The target was a PEP-utilising enzyme mobile domain-containing protein from the Terrabacteria group.

Target sequence: MGCALSADIKGFAGAAGVVTGRVRVIFSADNAEELQPGEILCAPATNIGWTVIFPRAAAIITDIGAPLSHAAIVAREFGIPAVVGCGNATTVLKTGDLVAVDGAKGTVTLIEEKTSP

Starting nanobody, numbered sequentially along the chain: QVKLEESGGGLVQAGGSLRLSCAASERTAIKYNWAWFRQAPGAEREFVAVILGIGDLTYYADSVKGRFTISRDNAKVTVYLQMNNLKREDTAVYFCAVLNLFGNLGRENSYDYWGQGTQVTVSS

Here is the predicted structure of the unmutated complex.
């Protein structure tokens, strides 16, 4: 799919729903507590060590994963939209980025903020 | 505190078109996410469409995709719902709502302010 500079990130549908929010990129379960309530988690992958922070997340984005991965299954249990298996989400997105996550379509769209009058 | 006023509802024959408007009392609402929901008699309120306050992104319920278009006129602080190829199942009260904060765009309880609703009736 498209250029690495594209505003859209494509993965697999993990859990349905559309959410807007700010991304927090977290690489390790040891740093999972950095996720603030209502932020969108962006991680290389998740496992059982990450499960305690899922209730804080407005949505879940992973580089590695499939529709039946840990991230997708747990996200569905908590009713949280998820896009998994994006490949490059943690390198394209930065903490603080505003995104729309469409869990049914498996897309993450970076929303450009403008401050001009 | 934002007041929303819907207009443009009415009676229309199946296959016809109608355009709903939702005007806001405050210019600050331009940056809100603006959605339309609808409620048929005896049914739960359901999501129809949303346009994001930042950017031009729109999302639609599957039942209206390709037939309805949501748009915004920032100068008038007004959001529109153009409804084409109307069907009897589109008959409902249509509500405008806005969400200032981040959230789940398809859930009614995410929305901060609501209009009073406008009736759309599609006859056969």
């Amino acid at each position: 799919m498209g250029c690495a500079l594209s505003a859209d990130i494509k993965g697999f549908a993990g859990a349905a729903g559309v959410v807007t929010g700010r991304v927090r990129v977290i690489f390790s379960a040891d740093n999972a507590e950095e996720l603030q309530p209502g932020e969108i988690l962006c991680a290389p992958a998740t496992n059982i060590g990450w499960t305690v922070i899922f209730p804080r997340a407005a949505a879940i984005i992973t580089d590695i994963g499939a529709p039946l991965s840990h991230a997708a299954i747990v996200a569905r249990e908590f009713g949280i939209p998820a896009v998994v298996g994006c490949g490059n989400a943690t390198t394209v997105l930065k903490t603080g980025d505003l995104v729309a996550v469409d869990g049914a379509k498996g897309t993450v769209t970076l929303i450009e903020e403008k401050t001009s009058p | 505190q934002v007041k929303l006023e819907e207009s443009g509802g009415g009676l229309v024959q199946a296959g016809g078109s109608l355009r709903l408007s939702c005007a806001a009392s405050e210019r600050t609402a331009i940056k809100y996410n603006w959605a339309w929901f609808r409620q048929a008699p005896g049914a739960e309120r359901e999501f129809v469409a949303v346009i994001l306050g930042i950017g031009d992104l729109t999302y639609y319920a599957d039942s209206v995709k390709g037939r309805f278009t949501i748009s915004r006129d920032n100068a008038k602080v007004t959001v529109y719902l153009q409804m084409n190829n109307l069907k009897r199942e589109d008959t409902a009260v249509y509500f405008c709502a806005v969400l200032n904060l981040f959230g789940n765009l398809g859930r009614e309880n995410s929305y901060d302010y609501w209009g009073q609703g406008t009736q759309v009736t599609v006859s056969s």

All structures and binding outcomes here were predicted by computation, not measured.

## Mutant 1: G103M

Gly103, in the nanobody's CDR3, was hydrogen-bonded backbone to backbone with target Thr20. With methionine there, predicted binding was reduced. The mutant could not be placed reliably on the target, perhaps because such close backbone pairing left little room for a side chain.

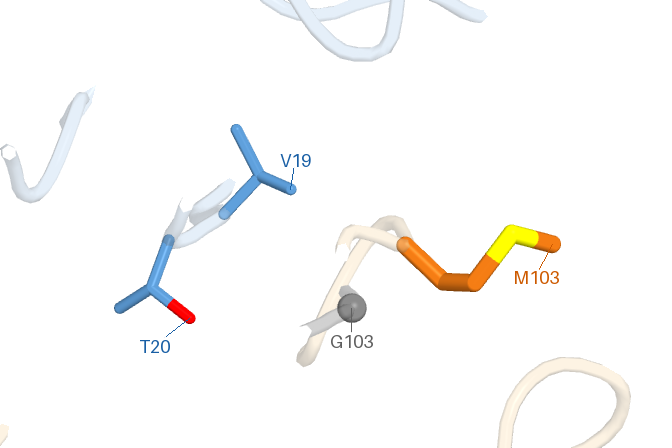
G103M near target Val19 and Thr20, with the old residue gray, the new one orange and the target blue. These views use one predicted model apiece and draw its polar contacts as dashes; the text counts only contacts that most of the models share.

## Mutant 2: Y59A

This swap replaced CDR2's Tyr59, which rested against target Val18 and Ala100. The mutant was expected to be a weaker binder than its parent, the starting design. Its position was uncertain, but alanine was probably too short to cover this nonpolar patch.

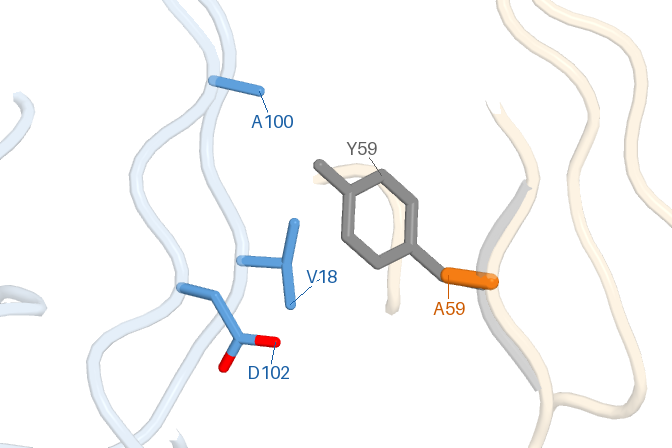
Y59A, overlaid on the parent's pose, with target Val18, Ala100 and Asp102.

## Mutant 3: L57N

Leu57 in CDR2 lay against target Thr109 and Ile111. Asparagine reduced predicted binding, and no dependable binding arrangement emerged. A polar amide may have been a poor substitute for leucine beside these strand and loop side chains.

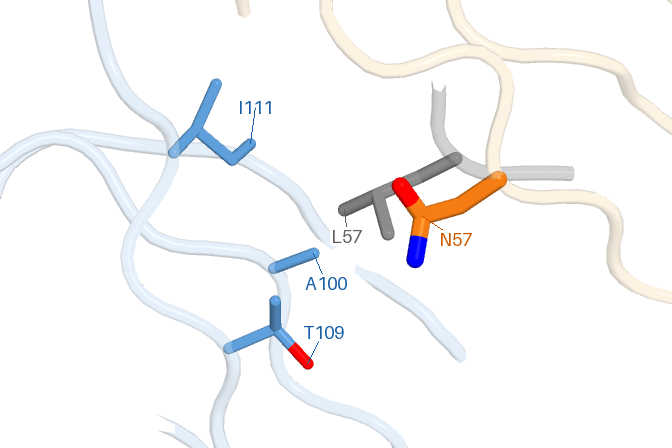
L57N with target Ala100, Thr109 and Ile111.

## Mutant 4: R107S

Arg107 in CDR3 made a hydrogen bond to the backbone of target Gly79, in a loop. The serine mutant was expected to bind more weakly. Its placement was unresolved, though serine plausibly lacked the reach for that bond.

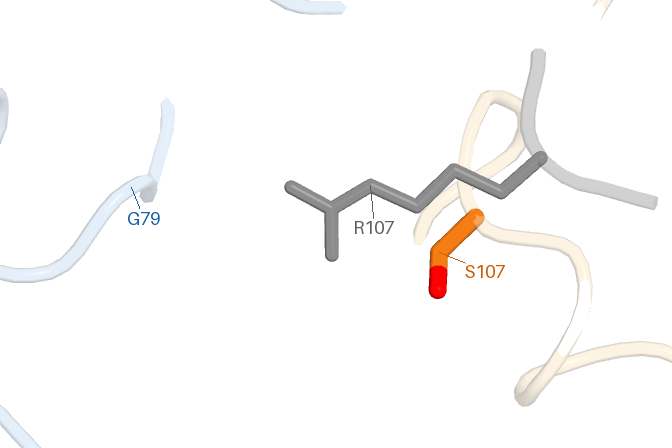
R107S near target Gly79.

## Mutant 5: F102P

Phe102 in CDR3 spread over target Thr20, Gly21, Arg22 and Leu98. Predicted binding fell with proline, and the complex was poorly defined. Proline restricts the backbone and has no amide hydrogen, so it may have disturbed the loop beside Gly103.

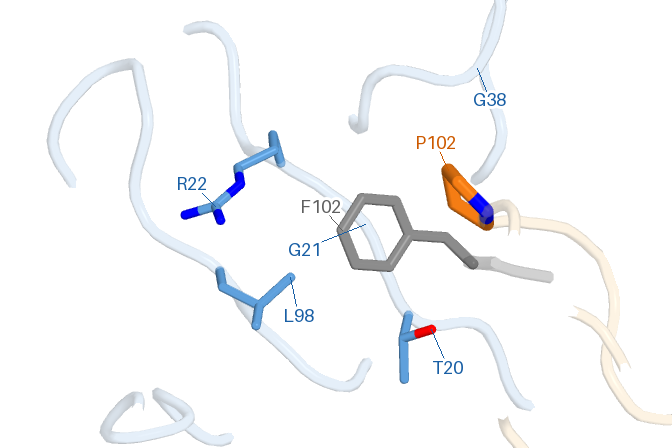
F102P with target Thr20, Gly21, Arg22, Gly38 and Leu98.

## Mutant 6: G103S

Serine was tried in place of Gly103, the backbone partner of target Thr20. Predicted binding was reduced, and no trustworthy pose was found. Since a small side chain fared poorly as well as a large one, the site probably needed glycine's compactness or its unusual backbone angles.

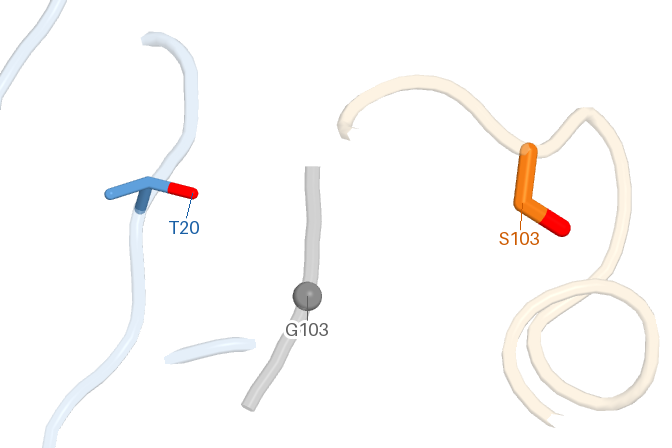
G103S, superimposed on the parent's pose, with target Thr20.

## Mutant 7: L105F

Leu105 in CDR3 paired its backbone with target Val18 while its side chain touched Val18 and Thr20. The phenylalanine mutant was expected to be a weaker binder. Its pose remained doubtful; a rigid ring may have fitted the strand less well than branched leucine.

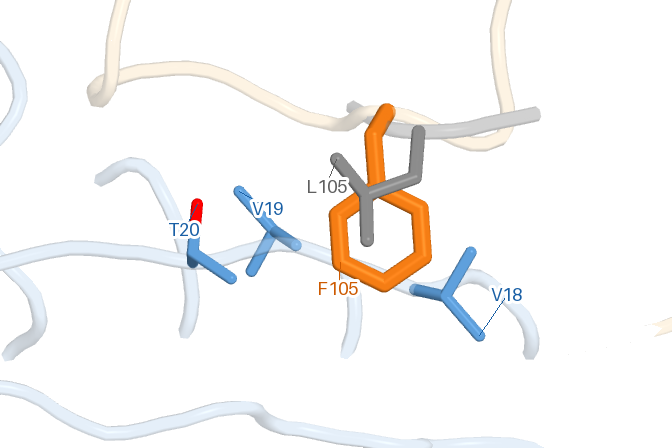
L105F with target Val18, Val19 and Thr20.

## Mutant 8: R107Y

Tyrosine replaced Arg107, the hydrogen-bond partner of target Gly79. Predicted binding dropped, leaving no reliable picture of the interface. Despite its size, tyrosine presumably could not imitate arginine's flexible, positively charged approach to a backbone carbonyl.

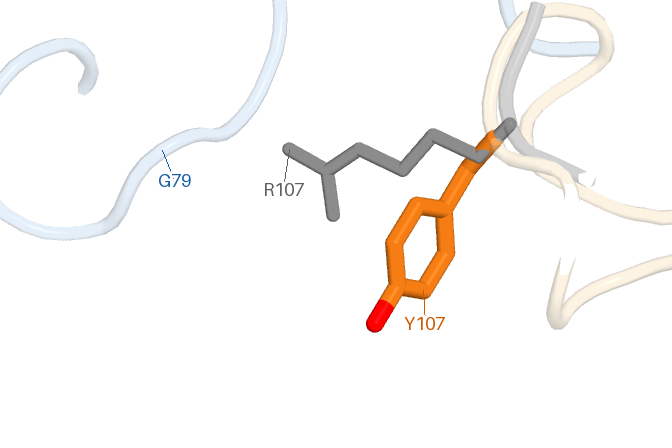
R107Y near target Gly79.

## Mutant 9: Y59W

Tyr59, which covered target Val18 and Ala100, was swapped for tryptophan. This mutant was expected to be a stronger binder and became the parent. Trp59 kept those contacts and added a hydrogen bond to target Asp102. Its indole likely suited the site by combining a broad nonpolar face with an NH donor, both of which alanine lacked.

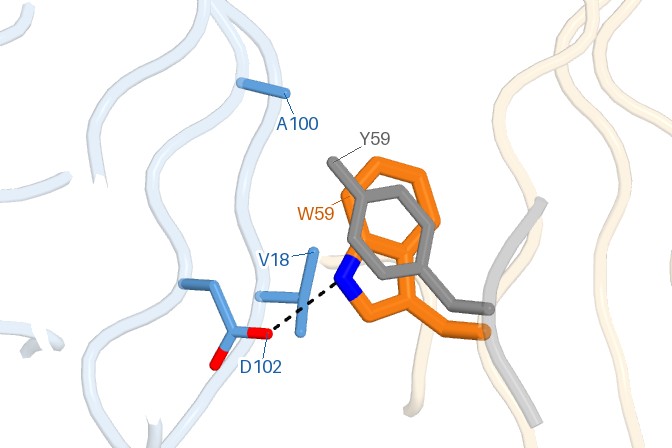
Y59W with target Val18, Ala100 and Asp102.

## Mutant 10: G106Q

Gly106 in CDR3 only grazed target Val18. With glutamine, predicted binding improved, and the swap was carried forward alongside Y59W. Gln106 settled against Val18, probably adding useful contact surface. Elsewhere, the nanobody's framework Lys65 no longer lay near target Lys105, so relief of charge repulsion may also have contributed.

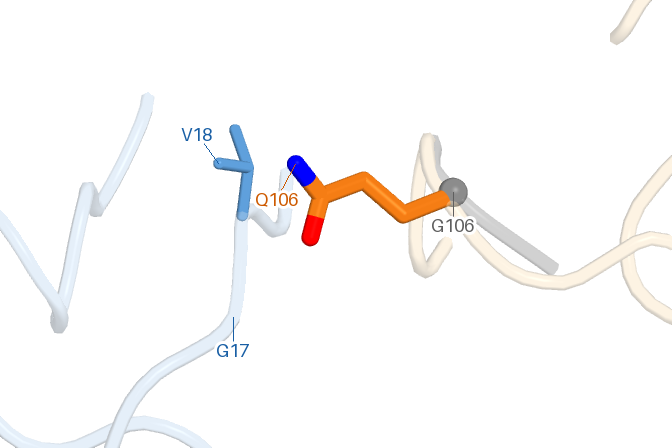
G106Q with target Gly17 and Val18.

## Mutant 11: L101E

In the new parent, CDR3's Leu101 made a hydrogen bond to target Thr20 through its backbone. Glutamate reduced predicted binding. Glu101 kept no consistent contact with the target, suggesting that the swap had shifted the loop.

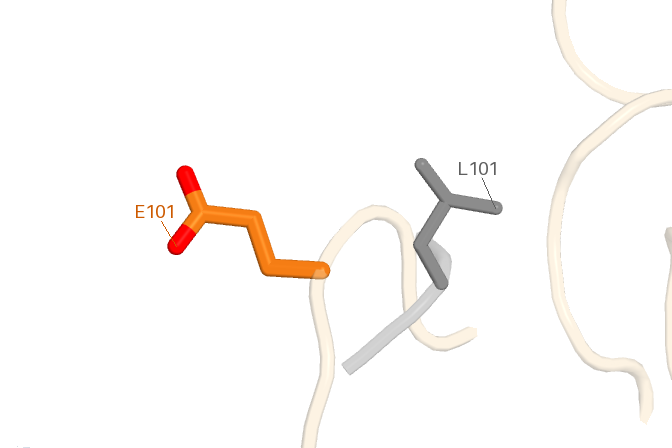
L101E, with no target residue close enough to be drawn.

## Mutant 12: L101F

Phenylalanine was next to replace Leu101, whose link to target Thr20 ran through the backbone. The mutant was expected to be a weaker binder. That hydrogen bond survived, so the contacts did not explain the loss. Leucine's shape may have helped support CDR3.

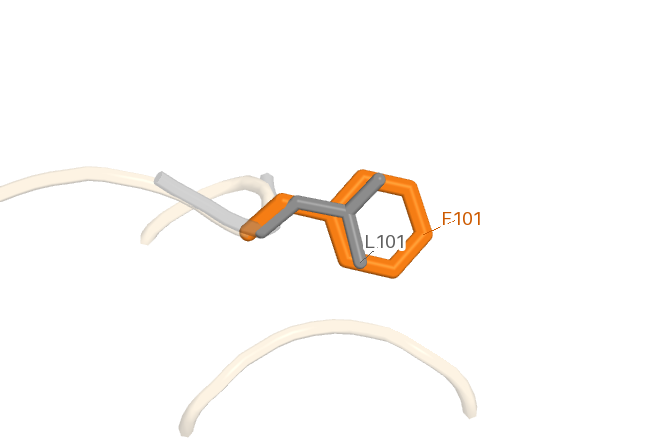
L101F, with no target residue within drawing range.

## Mutant 13: L52V

Leu52 in CDR2 pressed against target Thr20 and Ile111. Shortening it to valine reduced predicted binding. Val52 merely brushed those residues, so nonpolar character was apparently insufficient without leucine's reach.

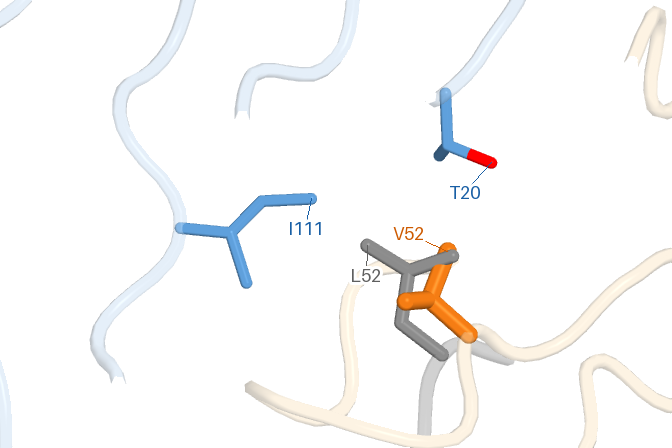
L52V with target Thr20 and Ile111.

## Mutant 14: F102P

Proline was tried again, now in the Y59W/G106Q parent, where Phe102 touched target Gly21, Arg22 and Leu98. Predicted binding was reduced here too. Pro102 retained contact only with Gly21, and its constrained backbone remained a plausible cause.

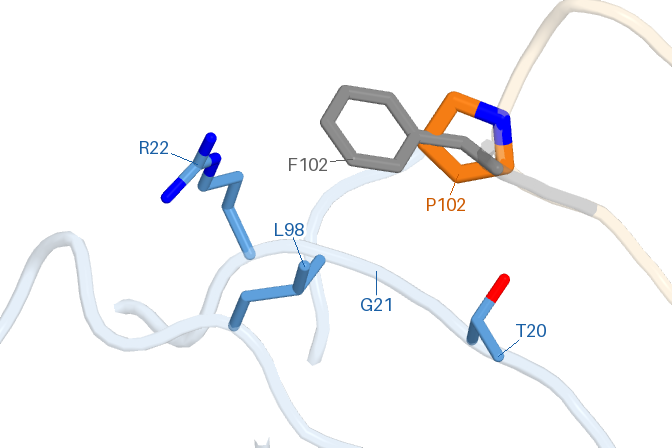
F102P with target Thr20, Gly21, Arg22 and Leu98.

## Mutant 15: F102V

Valine replaced the same Phe102 that lay across target Gly21, Arg22 and Leu98. Predicted binding improved, and this mutant became the parent. Like proline, Val102 touched only Gly21, so contacts alone could not account for their opposite outcomes. The aromatic ring was evidently dispensable, and valine's preference for an extended backbone may have helped CDR3 lie along the target strand.

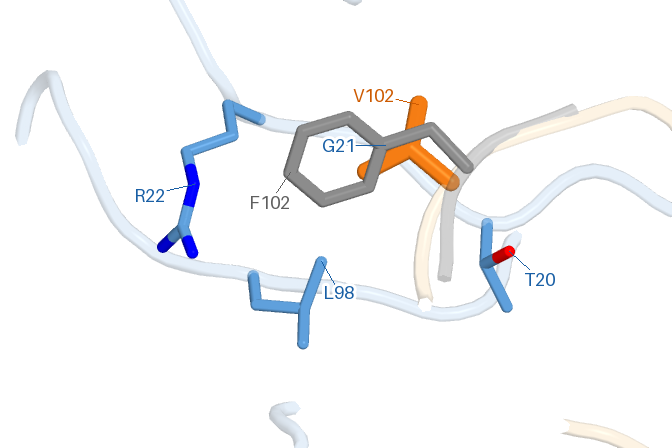
F102V with target Thr20, Gly21, Arg22 and Leu98.

## Mutant 16: L105G

This swap removed the side chain of Leu105, which touched target Val18 and Thr20 while its backbone bonded to Val18. The mutant was expected to be a much weaker binder, and it had no convincing pose. Glycine probably both sacrificed the nonpolar contact and loosened the backbone. Together with L105F, this suggested a close fit for leucine.

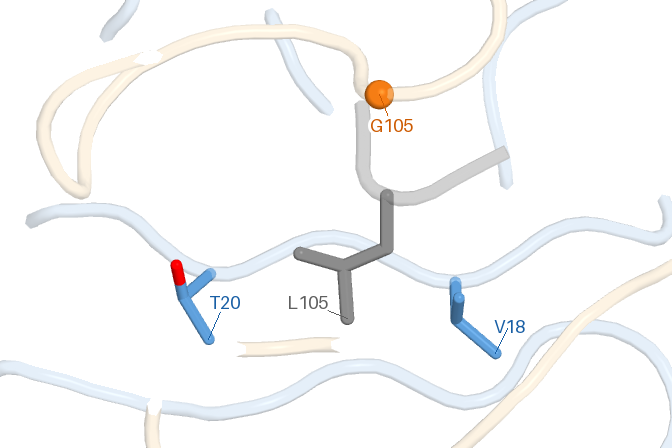
L105G with target Val18 and Thr20.

## Mutant 17: K31S

Lys31 in CDR1 had no persistent contact with the target. Serine left predicted binding essentially unchanged, and the parent was kept. Ser31 made no lasting contact either, consistent with a position that contributed little to recognition.

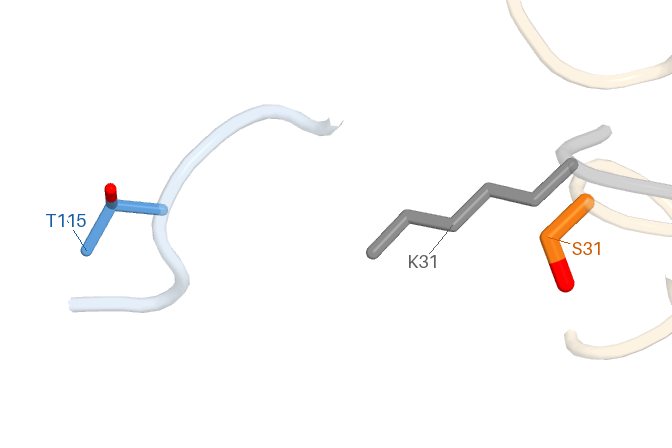
K31S near target Thr115.

## Mutant 18: L57F

Leu57, which in this parent leaned on target Thr109, was swapped for phenylalanine. Predicted binding was reduced. Phe57 still touched Thr109, and the nanobody's Leu101 gained contact with target Leu98, so no lost contact explained the result. With asparagine also disfavored, the site seemed to prefer leucine's aliphatic shape.

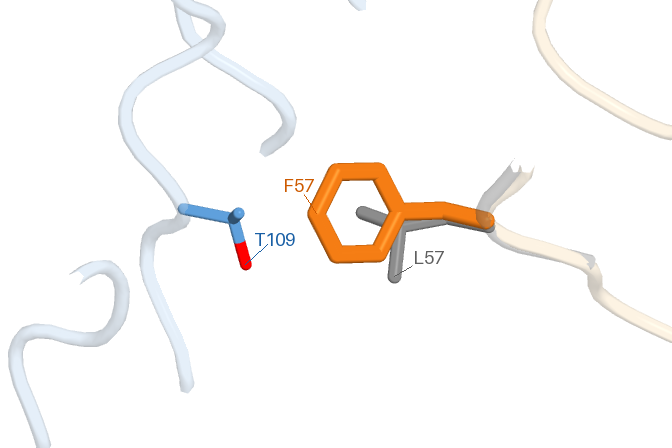
L57F with target Thr109.

## The resulting design

The best design was Y59W/G106Q/F102V. It was expected to be a much stronger binder than the starting nanobody, and its interface was modelled with confidence.

Final sequence: QVKLEESGGGLVQAGGSLRLSCAASERTAIKYNWAWFRQAPGAEREFVAVILGIGDLTWYADSVKGRFTISRDNAKVTVYLQMNNLKREDTAVYFCAVLNLVGNLQRENSYDYWGQGTQVTVSS

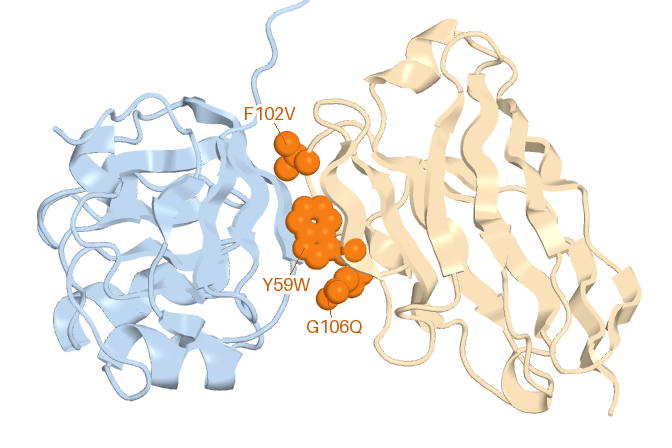
The final complex, with the target pale blue, the nanobody pale orange and the side chains changed from the start as orange spheres.

The predictions favored a CDR3 lying along the target strand from Val18 to Gly21, with backbone hydrogen bonds from Leu101 and Gly103 to target Thr20 and from Leu105 to target Val18. This stretch of the nanobody did best with leucine at 101, valine at 102, glycine at 103, leucine at 105 and glutamine at 106. Asn104, which touched target Val19, was never varied. Arginine was preferred at 107, although its bond to target Gly79 was not among the final contacts.

In CDR2, the predictions favored leucines at 52 and 57, against target Ile111 and Thr109 respectively, with the untested Ile54 also touching Ile111. Position 59 did best with tryptophan, which covered target Val18 and Ala100 while hydrogen-bonding to target Asp102.

The modelled results argued against a side chain at nanobody position 103, proline at 102, shorter residues at 52, 59, 105 or 107, and asparagine at 57 or glutamate at 101. They also argued against adding bulk indiscriminately: phenylalanine lowered predicted binding wherever it replaced leucine.